# Nanobody variants against an eCIS core domain-containing protein

A tryptophan in a helix is the most distinctive residue of this largely helical site on an eCIS core domain-containing protein from Bacteroidota. All structures and binding changes described here are computed, not measured in the laboratory.

Target sequence: MKVRIKENSLLAKIAARKMKADKVAIVFGNTIHLHQTTRTEFLDNKEWVCHELKHVEQYKRNGFVVFICKYLFDWLKNGYYNNKFEVEARRSELEIEKIKTTEFI

Starting nanobody: QVQLQESGGGLVQAGGSLRLSCVASGRSISTDKMVWFRQAPGKERKFVAAIVDPFTRYAESVKGRFTISRDNAKNTVHLQMNSLKPEDTAVYYCHSYDTFNHESYWGKGTQVTVSS

Predicted starting complex, target first:
Amino acid sequence: MKVRIKENSLLAKIAARKMKADKVAIVFGNTIHLHQTTRTEFLDNKEWVCHELKHVEQYKRNGFVVFICKYLFDWLKNGYYNNKFEVEARRSELEIEKIKTTEFI
Amino acid sequence: QVQLQESGGGLVQAGGSLRLSCVASGRSISTDKMVWFRQAPGKERKFVAAIVDPFTRYAESVKGRFTISRDNAKNTVHLQMNSLKPEDTAVYYCHSYDTFNHESYWGKGTQVTVSS
């Protein structure tokens, strides 16, 4: 799987403000957008990388627009932590060895 | 200040049981990925078990013998260790990963010694 990383992303900065968070990684299609963390720092945090890679897979599985709609609907219904897509992403943090099959571009 | 404190280690004969506890202070661990690692003398720290609700995962060497569980009311994670073997002898470490702030915390470890 090929995944892009974008440092100092405006999209991630906006997300950080809305979430009232310092460091943010947010997935948009096949791109992981970073705010207040570098490519190297992010990639060293294997749990975080696996979490965001699951979101890339969710985009690919559902399609871009459909995934965003499903994510927001589930968020309204279950909240952020219990959102089914976030639950799935947390599960992938248990399997950090699977990062080896990803090419970061 | 976040601190993790392990307890429940000790000396036990092969076939016996121990229950390890990891109590957190300074923040809630209810949404964290919690992991038990162990380190035998002269060896690298190795994964034992993890929990990130509602999922659990175990190393193959401990499946069916060890159970990880969480008590959020007490801000505590447990490792129930049954059918202990001499190769389970190690220092057991509690590890938490904060999914919101992306920070990790380690306990100081508790010694488990299994005699033959």

Numbering runs sequentially along each chain, not by an antibody scheme. Each variant changes the binder and is compared with the baseline, the best design so far.

## 1. Positions 99 and 103

The first variant changes T to R at position 99 and E to D at position 103, both in CDR3. The starting design has no reliable pose from which to read contacts. Under these changes, predicted binding is far better, and the variant becomes the baseline.

R99 forms a salt bridge with target E93 and lies against target R90 despite their like charges, while D103 makes no persistent contact. R99 is the likelier contributor, but the changes are not tested separately.

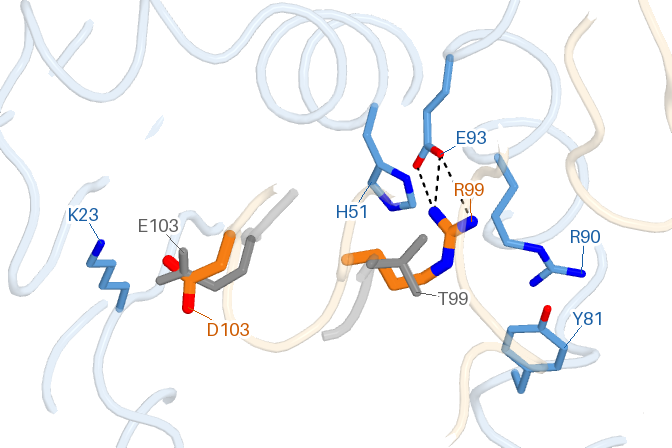
T to R at 99 and E to D at 103, with old side chains gray, new ones orange and target residues, including R90 and E93, blue. Here and below, any dashes link polar atoms that lie close in one sampled model; the text goes by what most predictions agree on, which may be fewer bonds.

## 2. Position 102

H to Y at position 102 replaces a CDR3 residue that rests on target K23 and W48 and makes a backbone hydrogen bond to target N45. The prediction for this variant is that it binds far worse, so H102 stays.

No dependable pose remains. The larger ring may not fit the space that histidine occupies.

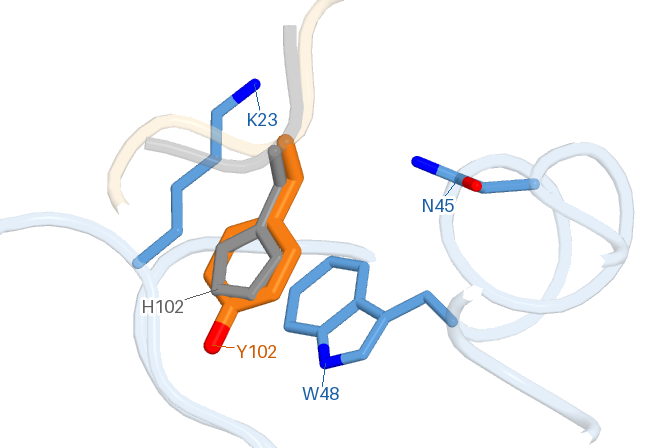
H to Y at 102, with target K23, N45 and W48.

## 3. Position 56

T to S at position 56 removes a methyl group from a CDR2 residue that only grazes target L94. The variant is predicted to bind much like the baseline, which is retained.

Serine grazes L94 too, suggesting that the methyl contributes little.

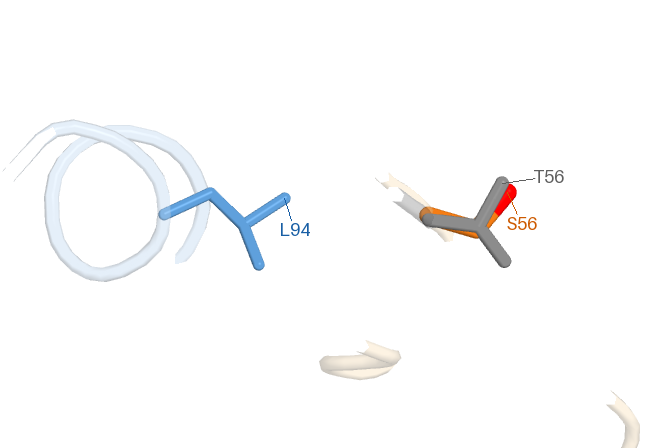
T to S at 56, with target L94.

## 4. Position 104

S to H at position 104 enlarges a CDR3 residue with no stable target contact. Carrying this change, the binder is improved in predicted binding and becomes the baseline.

H104 hydrogen-bonds to target N45, and binder Y97 shifts its packing from N45 to target W48. A longer polar side chain probably helps by reaching this edge of the site.

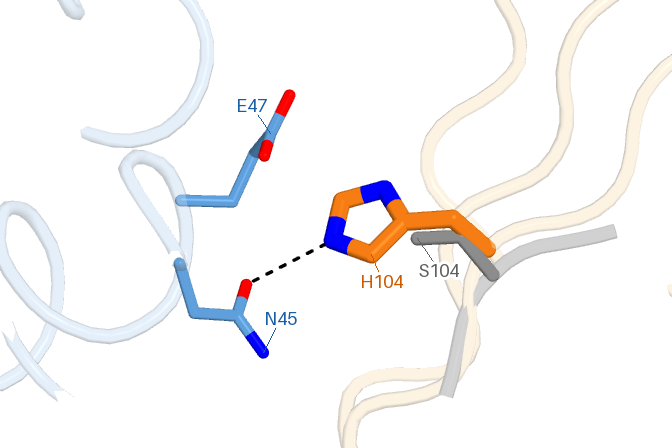
S to H at 104, with target N45 and E47.

## 5. Positions 97 and 99

Y to L at position 97 accompanies R to A at position 99. In CDR3, Y97 lies against target E47 and W48, while R99 contacts target R90 and E93. Here the changes sharply lower predicted binding, and neither is kept.

The model finds no reliable pose. Losing the aromatic ring, the long polar side chain or both could be responsible.

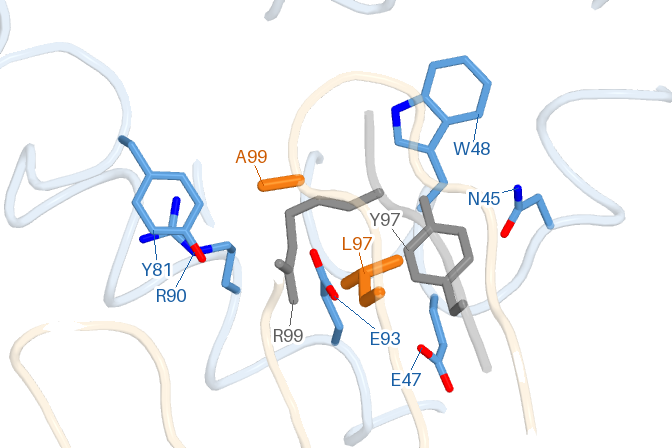
Y to L at 97 and R to A at 99, with target residues including E47, W48, R90 and E93.

## 6. Positions 57 and 97

R to F at position 57 is combined with Y to Q at position 97. R57, in CDR2, rests on target L94, hydrogen-bonds to its backbone and pairs with target E97; binder Y97 contacts target E47 and W48. Under these changes, computed binding is far worse, and the baseline stands.

The pose becomes uncertain. Phenylalanine cannot reproduce arginine's polar bonds and glutamine lacks a ring, but their effects cannot be separated.

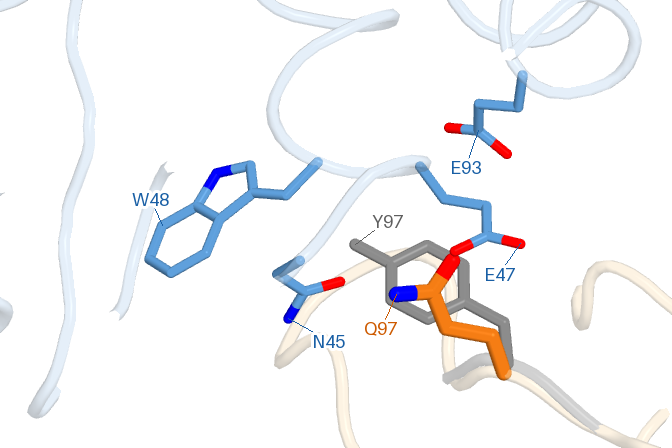
Y to Q at 97, laid onto the earlier design's pose, with target N45, E47, W48 and E93.

## 7. Positions 52 and 55

This variant changes V to T at position 52 and F to L at position 55, both in CDR2. V52 sits against target R90 and L94, and F55 against target V87 and R91. The variant is expected to bind far worse and is set aside.

T52 only brushes R90 and E93, and L55 keeps R91 but loses V87. Binder K33 trades its packing and backbone hydrogen bond at target E93 for contact with L94, and binder R57 loses its salt bridge to target E97. Poorer nonpolar packing, from either change, may unsettle these neighbors.

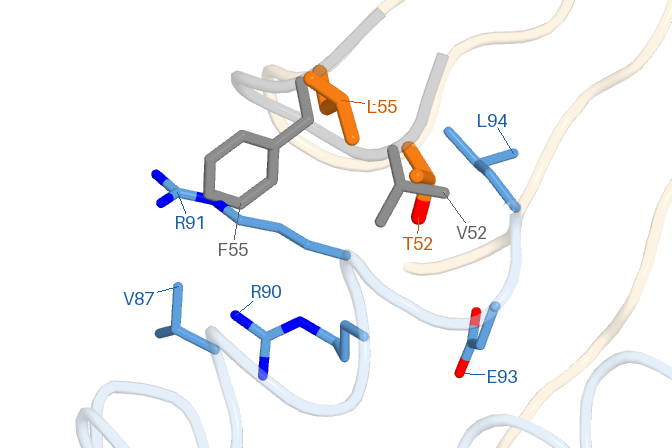
V to T at 52 and F to L at 55, with target V87, R90, R91, E93 and L94.

## 8. Position 100

F to L at position 100 replaces a CDR3 ring that leans on target Y81. The variant is essentially no different from the baseline in modelled binding, and F100 is retained.

L100 makes no lasting contact, while binder R99 gains packing against target E93. The ring's contact appears dispensable, or is compensated.

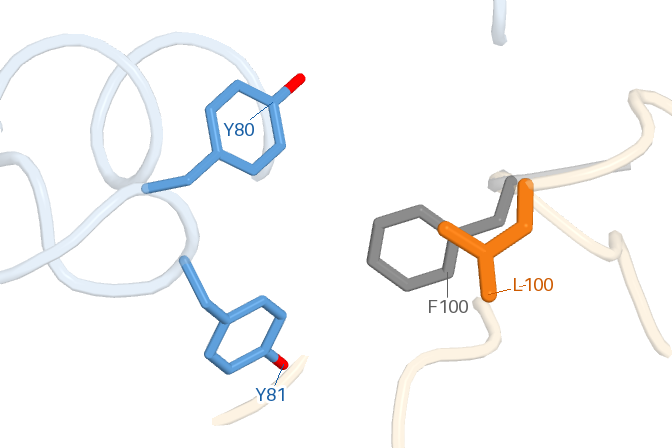
F to L at 100, with target Y80 and Y81.

## 9. Position 99

R to Q at position 99 removes the charge that pairs with target E93 and lies near target R90. Carrying glutamine, the binder is about unchanged in predicted binding, so R99 remains.

Q99 still rests on R90 and now hydrogen-bonds to E93. A neutral polar group seems sufficient, perhaps because relief from repulsion by R90 offsets the lost salt bridge.

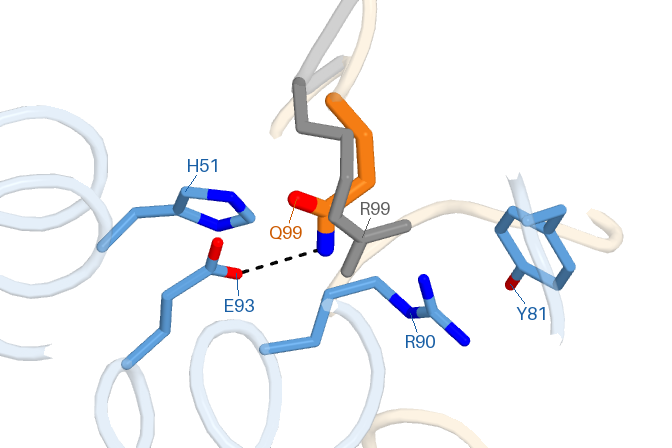
R to Q at 99, with target H51, Y81, R90 and E93.

## 10. Position 50

A to R at position 50 puts a long, charged side chain at a CDR2 position that lightly touches target L94. Here the change greatly lowers predicted binding and is dropped.

No reliable pose emerges. There is probably too little room for arginine beside the leucine.

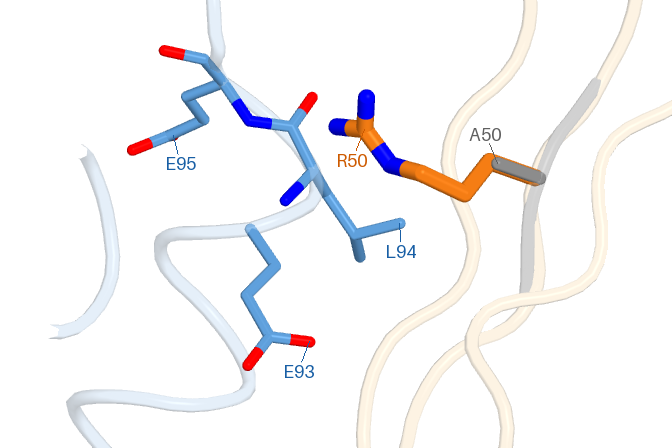
A to R at 50, laid onto the earlier design's pose, with target E93, L94 and E95.

## 11. Position 99

R to W at position 99 places a bulky ring where arginine contacts target R90 and E93. Under this change, modelled binding is far worse, and the baseline is kept.

W99 lies against target Y80, Y81 and R90 but has no bond to E93. Binder Y97 gains packing on E93 and a hydrogen bond to the target W48 backbone, and binder F100 reaches target A21. These additions do not compensate, suggesting that position 99 suits a flexible polar partner for E93, as arginine and glutamine both are.

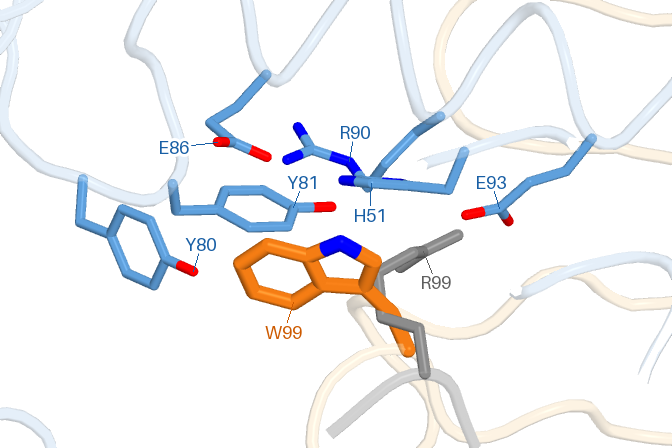
R to W at 99, with target residues including Y80, Y81, R90 and E93.

## 12. Position 97

I replaces Y at position 97, where the ring lies against target E47 and W48. The prediction is that this variant binds far worse, so Y97 stays.

The pose is no longer dependable, as in the variants carrying leucine or glutamine here. This isolated change suggests that tyrosine's flat ring, its hydroxyl or both are needed.

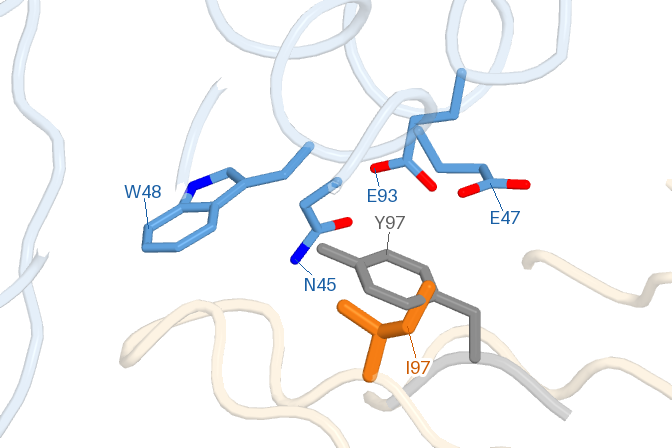
Y to I at 97, with target N45, E47, W48 and E93.

## 13. Positions 31 and 55

T to A at position 31 is paired with F to Y at position 55. T31, in CDR1, contacts target Y81, and F55 covers target V87 and R91. The variant is predicted to be a far weaker binder than the baseline and is not kept.

A31 scarcely reaches Y81, while Y55 retains the contacts of phenylalanine. Lost packing at 31 or a poorly accommodated hydroxyl at 55 could explain the drop.

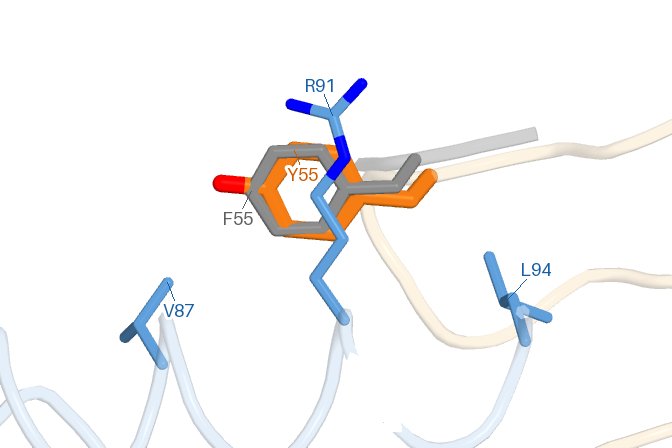
F to Y at 55, with target V87, R91 and L94.

## 14. Position 54

P to E at position 54 replaces a CDR2 proline with no persistent target contact. Carrying this change, the binder is improved in computed binding and becomes the baseline.

E54 makes no stable contact either, but neighboring D53 gains a hydrogen bond to target Y81 and a salt bridge with target R90. Removing proline's backbone constraint may let the loop position D53 better.

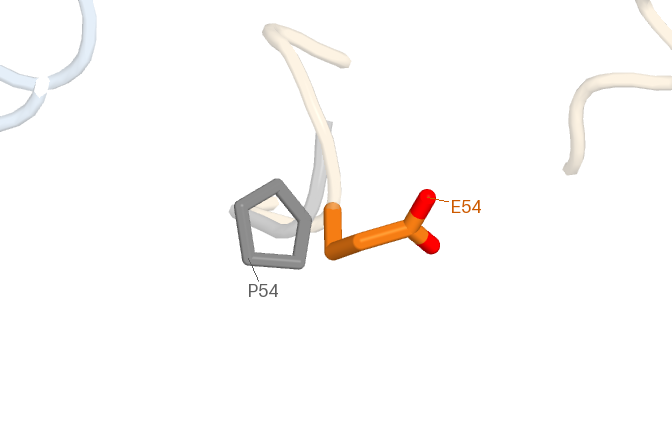
P to E at 54, with no target residue close enough to be drawn.

## 15. Position 57

R to K at position 57 alters a residue that now lies against target L94 and E95, hydrogen-bonds to the L94 backbone and pairs with target E97. Here the change keeps predicted binding about steady, and R57 is retained.

K57 preserves these interactions and adds a salt bridge with E95. Either long, positive side chain appears to suit this acidic patch.

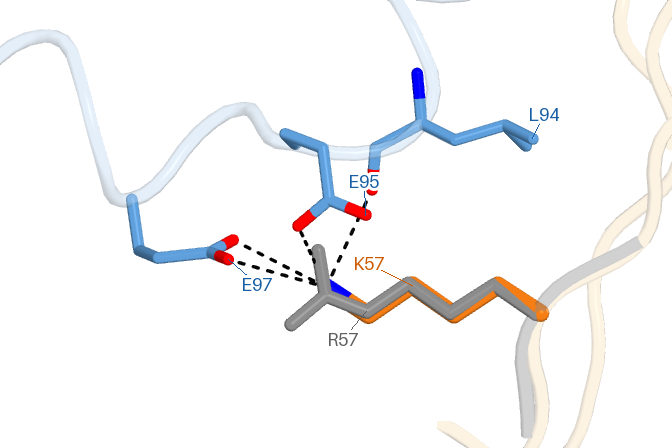
R to K at 57, with target L94, E95 and E97.

## 16. Position 104

H to K at position 104 replaces the residue that hydrogen-bonds to target N45. Under this change, predicted binding is largely unaffected, and H104 stays.

K104 forms a salt bridge with target E47 instead. Binder Y97 moves from target W48 back to N45, and binder H102 loses its backbone hydrogen bond to N45. The gains and losses appear to balance.

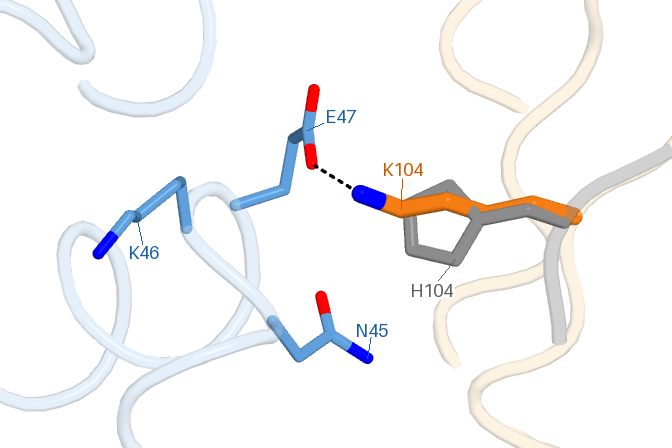
H to K at 104, with target N45, K46 and E47.

## Final design and site preferences

The best design is variant 14, which carries E54, R99, D103 and H104. It has a confidently modelled interface and is predicted to bind far better than the start.

Final sequence: QVQLQESGGGLVQAGGSLRLSCVASGRSISTDKMVWFRQAPGKERKFVAAIVDEFTRYAESVKGRFTISRDNAKNTVHLQMNSLKPEDTAVYYCHSYDRFNHDHYWGKGTQVTVSS

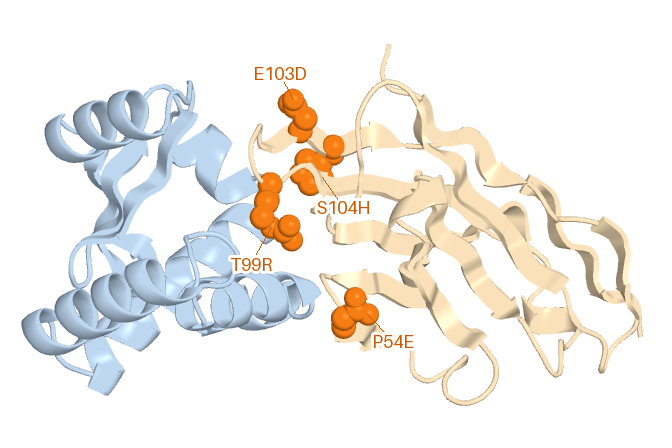
The final complex, with the target pale blue, the binder pale orange and side chains that differ from the start as orange spheres.

Around target N45, E47 and W48, the predictions favor tyrosine at binder position 97, histidine at 102 and a long polar residue, histidine or lysine, at 104. Near target R90 and E93, they favor arginine or glutamine at 99. Binder K33, never varied, pairs with target E47 and hydrogen-bonds to the E93 backbone.

In CDR2, they favor arginine or lysine at 57 for target E95 and E97, and glutamate over proline at 54, which appears to help D53 engage target Y81 and R90. Binder V52 and F55 pack along the target helix from V87 to L94, and T31 against Y81; these are best retained, although they were changed only in pairs. Serine at 56 and leucine at 100 are tolerated.

The predictions argue against arginine at 50, tryptophan at 99, tyrosine at 102 and the nonaromatic replacements tried at 97.